The target is 3-hydroxyacyl-CoA dehydrogenase from Bacilli.

Target sequence: MDKQWVILKDHVQDEWLDYNGHMNDAEYARVFSWAGFNWMKEVGFNDAFRRKHQYTIFTLESHICYLAEMKPNEAFEVSLQVLDYDKKRVHFFFQLFGSNGKRAATCEQILMGMDQKQRRPAPFPHELFEKIKHLAEQQAGLPRPKEVGQTIGIRRKDKQKDH

Starting nanobody, numbered sequentially along the chain: EVQLVESGGGLVQPGGSLRLSCAASGFDFSQHHMSWVRQAPGKGLEWVATIGFIQKTTDYVDSVKGRFTISRDNAKKSLYLQMNSLRAEDTAVYYCAKERHGSMGGEFDYRGQGTLVTVSS

Modelled complex:
Amino acid sequence: MDKQWVILKDHVQDEWLDYNGHMNDAEYARVFSWAGFNWMKEVGFNDAFRRKHQYTIFTLESHICYLAEMKPNEAFEVSLQVLDYDKKRVHFFFQLFGSNGKRAATCEQILMGMDQKQRRPAPFPHELFEKIKHLAEQQAGLPRPKEVGQTIGIRRKDKQKDH
Amino acid sequence: EVQLVESGGGLVQPGGSLRLSCAASGFDFSQHHMSWVRQAPGKGLEWVATIGFIQKTTDYVDSVKGRFTISRDNAKKSLYLQMNSLRAEDTAVYYCAKERHGSMGGEFDYRGQGTLVTVSS
């Protein structure tokens, strides 16, 4: 069993194409959002759970690297890796794989648990926290992809010189 | 095309048991969350249970916890609902459902034709 989770499989829909006939950049973000929802459902965080606990999860940060174009009807998979967590936050890294195993995009996210009644950050309910902890433990040996922690910027040699 | 075909319904006395089955085709069954939903006479759809595909985590509406067990067999592309200790209020048409992308429950892009469960003396 692959320690990385394949959390979503689908293919590029015609409705996702830009006028150049390739997957629109906004649709990559939507696919990554769907991958996050699939994880939530897999760990039991559905509408019933949210109502029972008066609790939700917000995405606070998202950073997407676009690595390759995706074509009409191209099959893809999204993998999920937990990079870090604490009592109220989880740090995810998603990878989108297209045909022939090409890596087409990555998405690094911070998600935050929220108390819906008080509208403020709050620890994950115990059953959810234990599932996050378990996943992180299962994945502890996975390497961190090179895109983890990248900042937006133009990469120049002069930026790397000692002062 | 997605097809979901439910079976195993019937007439059963209170306290009895039934096992529902759902045969799935037309999509990658092993990579989707699957649910049972039901519709009692004159009522709306009620979510009953969901099973995940990675860790196969199960979740149930409170009224059936401890009595119903959802399971799946990915090799046979089949979803099951074992219903024990049936009550009159469990009378409904039961549907196998595939959840819509972006849904957090209760919204399904496909469901079958249903199988009727009648709990009556």

Every structure and binding outcome here is a computational prediction, not a measurement.

The first trial makes His101Tyr in the binder's CDR3 loop. The starting design has no reliable placement on the target, so the histidine's contacts are unknown. Is it true that this edit would impair recognition? True, predicted recognition is impaired. The variant cannot be placed reliably either, so no contacts explain the result, and the start remains the working design.

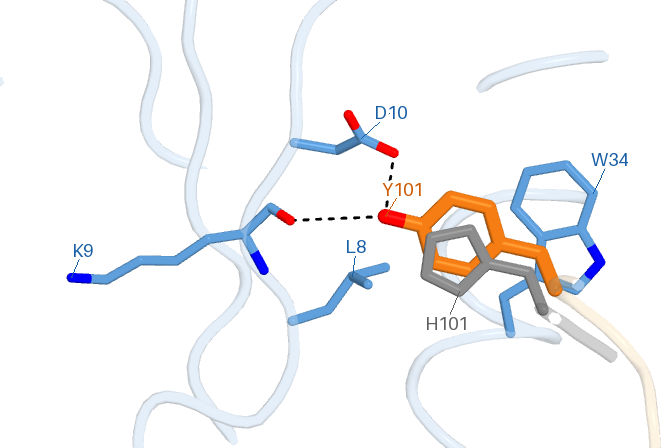
His101Tyr is shown with the old side chain gray, the new one orange, and target residues Leu8, Lys9, Asp10 and Trp34 blue. Each close-up shows one of several predicted models, with close polar atoms joined by dashes; the text goes by what most predictions agree on, which may be fewer bonds.

His33Asp in CDR1 and Asp59Asn in CDR2 replace two more residues with unknown contacts. What verdict would you give the pair? Unfavourable; predicted binding goes down. The placement stays uncertain, and the two effects cannot be separated. Both edits are dropped.

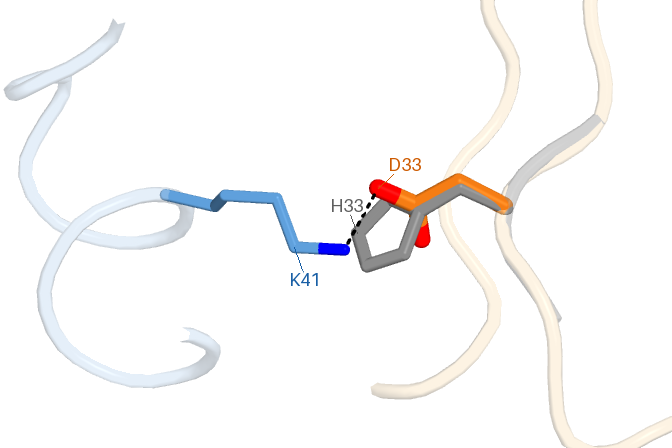
His33Asp appears beside target Lys41, with the old binder laid onto the new pose.

Thr57Leu swaps a small polar CDR2 residue, also without known partners, for a hydrophobic one. Will it let the binder engage the target more strongly? No, less strongly, by prediction. There is still no dependable pose to suggest why, and the threonine stays.

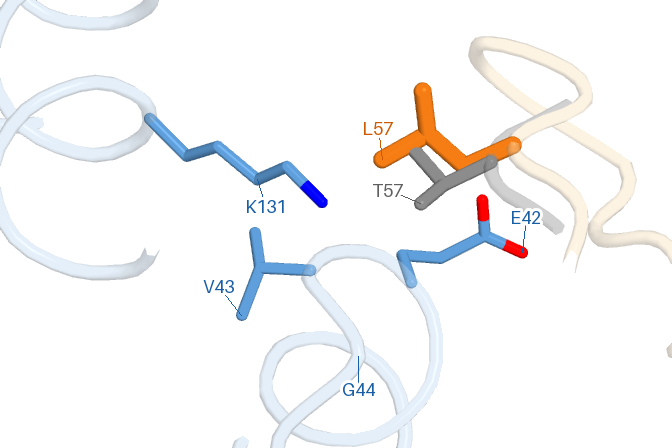
Thr57Leu is shown with target Glu42, Val43, Gly44 and Lys131.

Gln55Tyr puts an aromatic ring in CDR2, replacing a glutamine whose contacts are unknown. Does this variant bind less well than the working design? No, it is predicted to bind better, and the edit is kept. The binder now has a credible pose: Tyr55 rests against target Val43 and Lys131 and hydrogen-bonds to the Lys131 backbone, while its own backbone bonds to target Glu42. The broad ring probably helps anchor the loop.

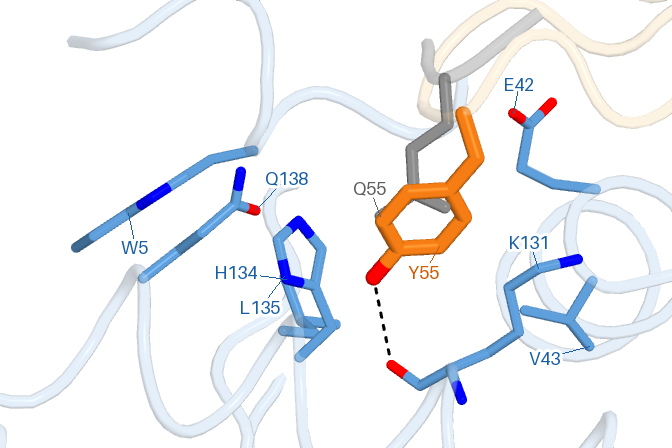
Gln55Tyr is shown among target residues including Trp5, Glu42, Val43 and Lys131.

In this new setting, binder His101 touches target Leu8, Asp10 and Trp34 and hydrogen-bonds to the Lys9 backbone. Following His101Tyr, how does the binder compare with the working design? It is predicted to bind worse, so the histidine stays. The pose becomes uncertain again, perhaps because the larger ring fits this site less comfortably.

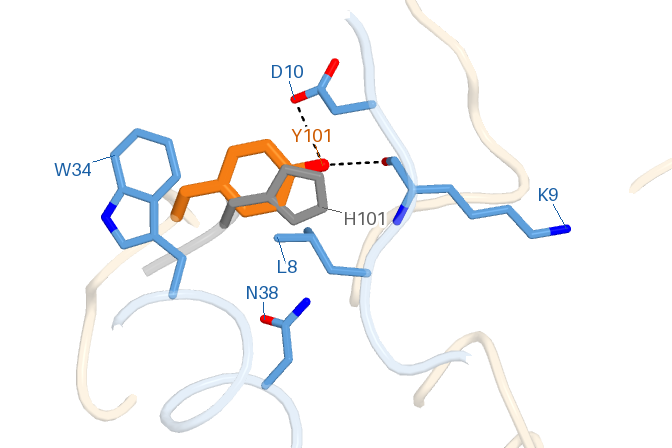
His101Tyr is shown with target Leu8, Lys9, Asp10, Trp34 and Asn38.

Gln31Tyr in CDR1 comes with Met104Gln in CDR3. Gln31 touches target Lys9, while Met104 lies against target Phe37, Met40 and Phe45 and shares a backbone hydrogen bond with Asp47. Does the variant retain less affinity than the working design? No, its predicted affinity is far higher, and both edits carry forward. Tyr31 covers target Val6 as well as Lys9, Gln104 keeps only Phe37, and binder His101 gains a hydrogen bond to target Asp10. The wider ring and the new bond may help, but neither edit can be credited alone.

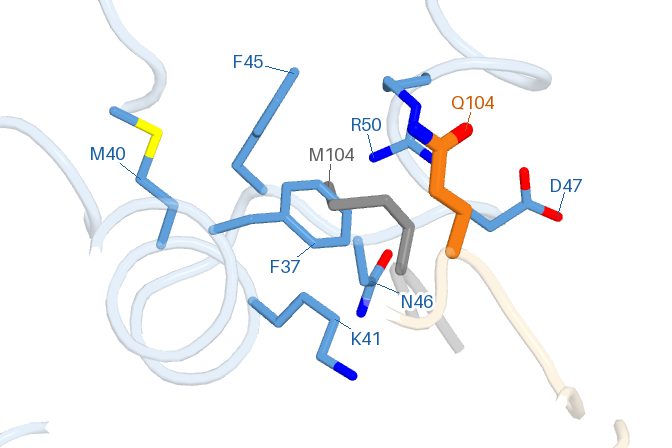
Met104Gln is shown among target residues including Phe37, Met40, Phe45 and Asp47.

Gly52Lys adds a long, charged side chain in CDR2, where the glycine only grazes target Glu42. This would impair recognition: true or not? True, predicted recognition is severely impaired, and the edit is discarded. Lys52 lies against Glu42, but binder Thr57 stops packing there and binder His33 loses target Asn38. Crowding probably outweighs any attraction between the opposite charges.

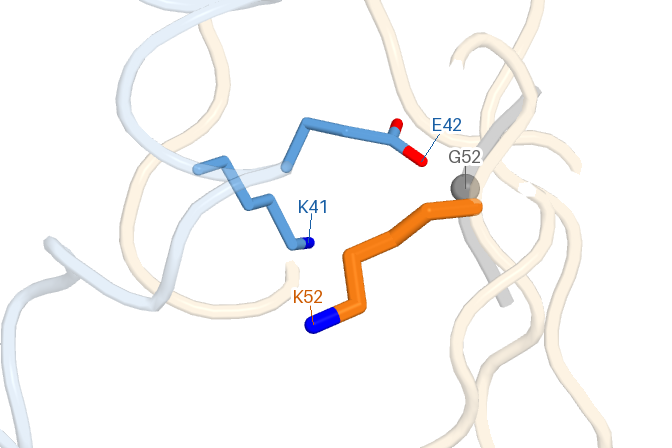
Gly52Lys is shown beside target Lys41 and Glu42.

Binder Thr57 rests on target Glu42 and hydrogen-bonds to its backbone. What verdict would you give Thr57Asn? Unfavourable; computed binding goes down, and the threonine stays. Asn57 preserves the hydrogen bond but loses the packing. That close fit may matter, since gains elsewhere, including a bond from binder Gln104 to target Arg50, do not compensate.

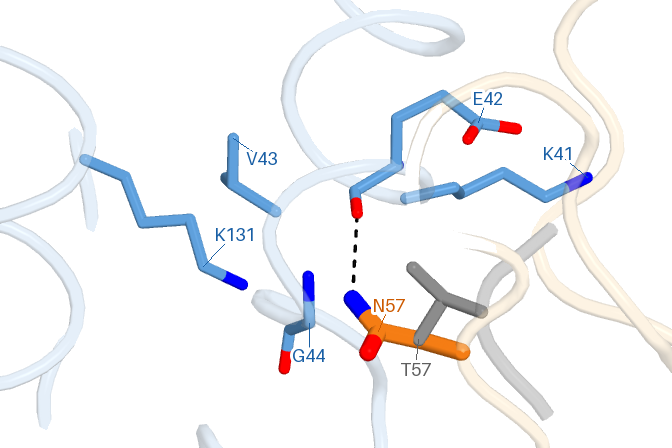
Thr57Asn is shown with target Lys41, Glu42, Val43, Gly44 and Lys131.

In CDR3, Gly102 hydrogen-bonds through its backbone to target Asn38. Will Gly102Tyr let the binder engage more strongly? No, far less strongly in the prediction, so the glycine remains. Tyr102 reaches target Phe37, but the Asn38 bond disappears, as does the backbone bond from binder Ser103 to target Lys41. The loop probably needs glycine's small size or flexibility to bring its backbone close.

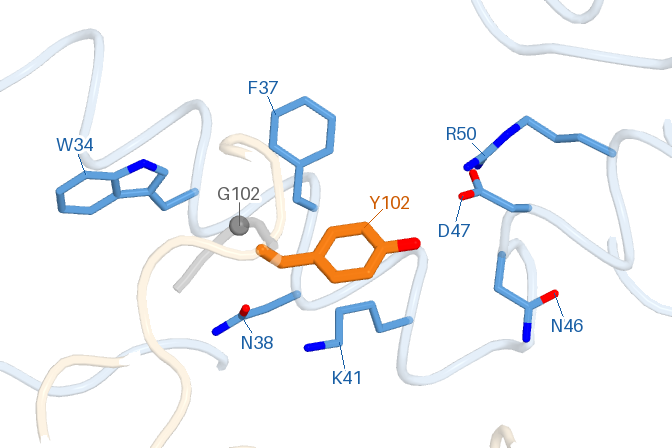
Gly102Tyr is shown among target residues including Trp34, Phe37, Asn38 and Lys41.

His33Asn and His101Gly replace two binder histidines. His33 sits against target Asn38, Lys41 and Glu42; His101 touches target Leu8, Asp10 and Trp34 and hydrogen-bonds to Asp10 and Asn38. Does this variant bind less well than the working design? Yes, it is predicted to bind far less well and is set aside. Both replacements merely brush the target, and the hydrogen bonds at position 101 vanish. Removing both rings probably leaves the interface underfilled, though each edit's share is unknown.

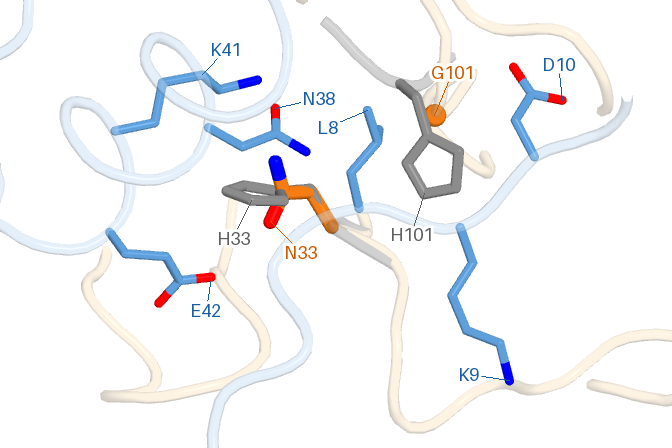
His101Gly and His33Asn appear with target Leu8, Lys9, Asp10, Asn38, Lys41 and Glu42, with the old binder laid onto the new pose.

In CDR3, Glu99 forms a salt bridge with target Lys41, and the Gly102 backbone bonds to target Asn38. Following Glu99Ser and Gly102Thr, how does the binder compare with the working design? Its modelled binding is much worse, and neither edit is kept. Ser99 finds no lasting partner, while Thr102 touches target Trp34 but lacks the Asn38 bond. Either the missing charge pair or the lost backbone bond could be responsible, or both.

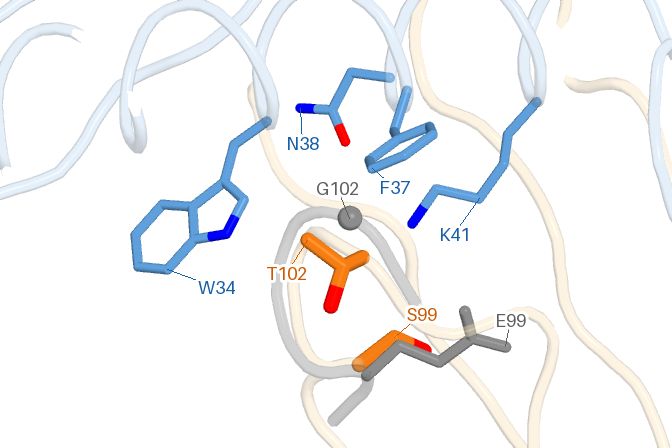
Gly102Thr and Glu99Ser are shown with target Trp34, Phe37, Asn38 and Lys41.

Binder Tyr55 now lies against target Trp39 and Val43, hydrogen-bonds to Trp39, and bonds through its backbone to Glu42. Does the Tyr55Asn variant retain less affinity than the working design? Yes, its predicted affinity is far lower, so the tyrosine stays. Asn55 keeps only the backbone bond. Like the original glutamine, this amide seems unable to supply the packing surface of a ring.

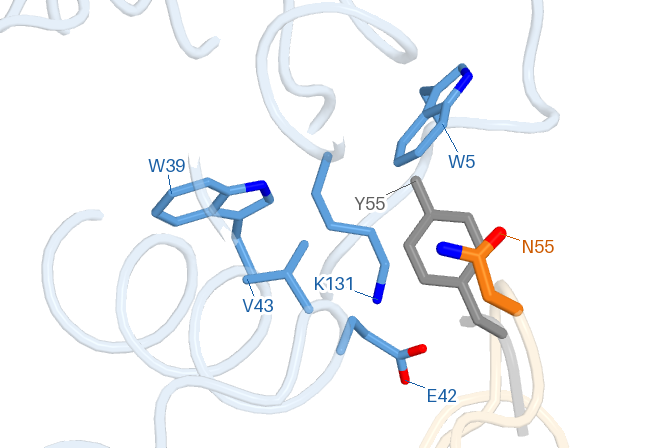
Tyr55Asn is shown with target Trp5, Trp39, Glu42, Val43 and Lys131.

Thr57Asn and His101Tyr are now combined. Thr57 contacts target Glu42, while His101 touches target Leu8 and Trp34 and bonds to Asp10 and Asn38. Is it true that the pair would impair recognition? True, predicted recognition is impaired, and both are dropped. Asn57 again loses its packing, Tyr101 loses the Asn38 bond, and the salt bridge from binder Asp28 to target Lys9 breaks. Each edit has also fared worse alone, so both may contribute.

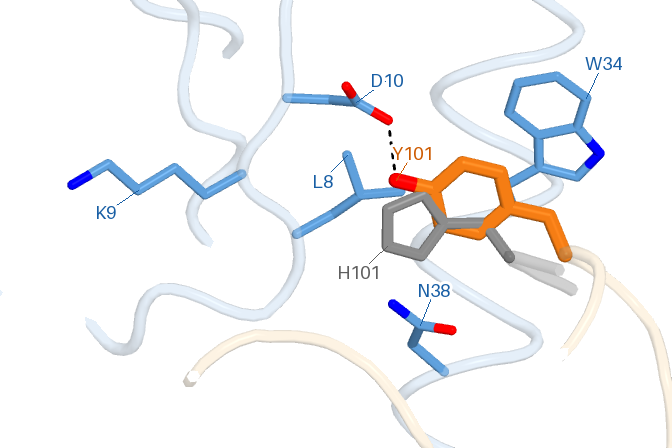
His101Tyr appears among target Leu8, Lys9, Asp10, Trp34 and Asn38.

In CDR2, Ile54 nestles against target Ile7, Trp39 and Glu42, with a backbone bond to Glu42. What verdict would you give Ile54Val? Unfavourable; predicted binding goes down, and the isoleucine is retained. Val54 holds on to Glu42 but loses Ile7 and Trp39. With one carbon fewer, it is probably too short for that hydrophobic patch.

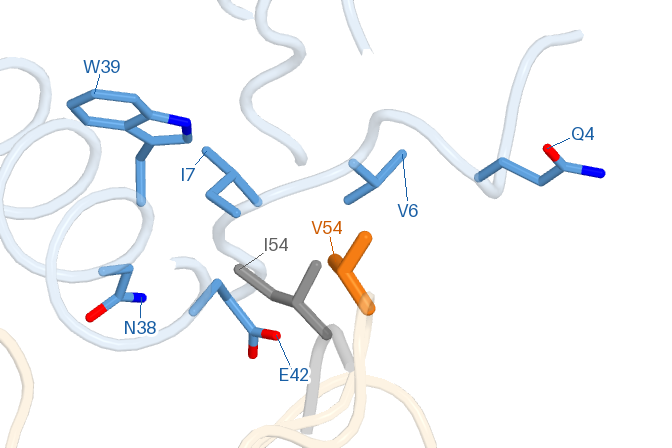
Ile54Val is shown among target residues including Ile7, Trp39 and Glu42.

Gly52Asn places an amide where the binder's glycine scarcely meets target Glu42. Will the binder engage more strongly? No, it is expected to engage less strongly, and the glycine stays. Asn52 touches Glu42 and bonds to the backbones of target Lys41 and Glu42. However, binder Thr57 loses its hold on Glu42, and binder Ile54 loses target Ile7. As with lysine, a side chain here seems to displace its neighbours.

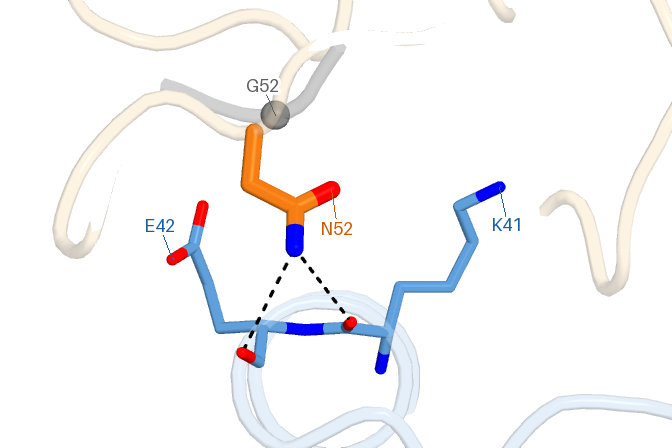
Gly52Asn is shown beside target Lys41 and Glu42.

Thr57Arg brings a long, positive side chain to where the threonine touches target Glu42 and bonds to its backbone. Does this variant bind less well than the working design? No, it is predicted to bind better and becomes the working design. Arg57 gives up that hydrogen bond but still lies against Glu42 and forms a salt bridge with target Glu127. Binder His101 also gains a bond to the target's Lys9 backbone, and binder Gln104 one to target Arg50. Arginine's reach and charge, which leucine and asparagine lack, probably explain the gain.

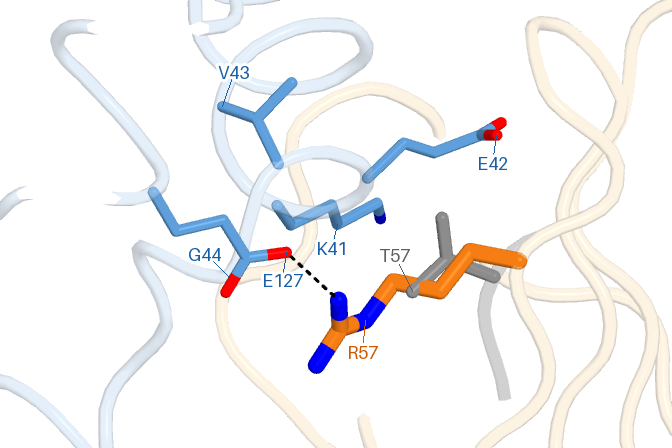
Thr57Arg is shown with target Lys41, Glu42, Val43, Gly44 and Glu127.

Tyr31Leu and Tyr55Trp change two binder tyrosines. Tyr31 covers target Val6 and Lys9; Tyr55 touches target Trp5, Trp39, Glu42 and Val43, with a side-chain hydrogen bond to Trp39. Does the variant retain less affinity than the working design? Yes, its computed affinity is much lower, and both edits are discarded. Leu31 keeps the same partners. Trp55 gains target Leu135 but loses Trp39, as does binder Ile54, and the backbone bond from binder Lys56 to Glu42 breaks. The bulkier ring may unsettle CDR2, although a cost from Leu31 cannot be excluded.

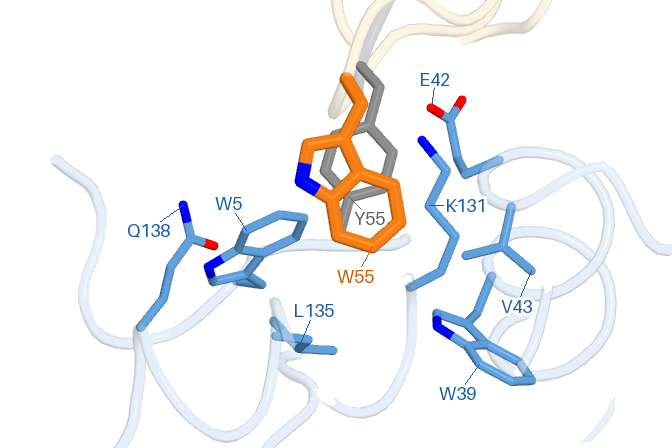
Tyr55Trp is shown among target residues including Trp5, Trp39, Glu42, Val43 and Leu135.

Binder Gln104 touches target Phe37 and hydrogen-bonds to target Arg50. Does the Gln104Phe variant retain less affinity than the working design? No, its predicted affinity is about the same, and the glutamine stays. Phe104 spreads across target Phe37, Phe45, Asn46, Asp47 and Arg50, so wider packing may roughly offset the lost hydrogen bond.

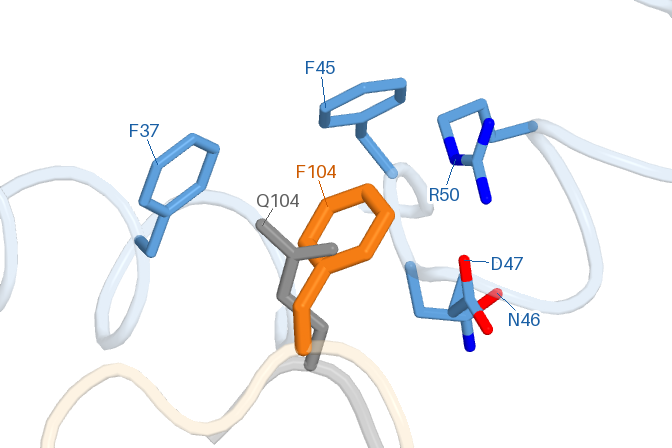
Gln104Phe is shown with target Phe37, Phe45, Asn46, Asp47 and Arg50.

The best design overall carries Gln31Tyr, Gln55Tyr, Thr57Arg and Met104Gln, and is predicted to bind far better than the start, with a confidently modelled interface.

Its sequence: EVQLVESGGGLVQPGGSLRLSCAASGFDFSYHHMSWVRQAPGKGLEWVATIGFIYKRTDYVDSVKGRFTISRDNAKKSLYLQMNSLRAEDTAVYYCAKERHGSQGGEFDYRGQGTLVTVSS

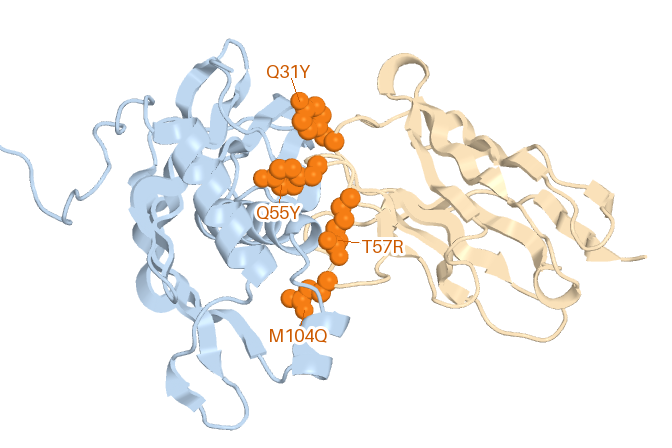
The whole final complex is shown with the target pale blue, the binder pale orange, and the side chains that differ from the start as orange spheres.

The predictions favour a binder whose CDR2 backbone, from Phe53 to Lys56, hydrogen-bonds to target Glu42. Along that loop, they prefer isoleucine at 54 to reach target Ile7 and Trp39, tyrosine at 55 to pack against and bond to Trp39, and arginine at 57 to pair with target Glu127.

In CDR3, they favour histidine at 101, a compact polar ring that bonds to target Asp10 and Asn38, and glycine at 102. Position 104 accepts glutamine or phenylalanine about equally. The favoured design also has an acidic Glu99 paired with target Lys41, the His33 ring beside target Asn38 and Glu42, and an aromatic Tyr31 over target Val6 and Lys9, though these three positions are tested only in paired edits.

The predictions argue against adding side chains at binder positions 52 and 102, shortening 54, placing an amide at 55 or 57, or enlarging 101 to tyrosine. On this target, a new contact seems to be worth little if it pushes neighbouring residues off theirs.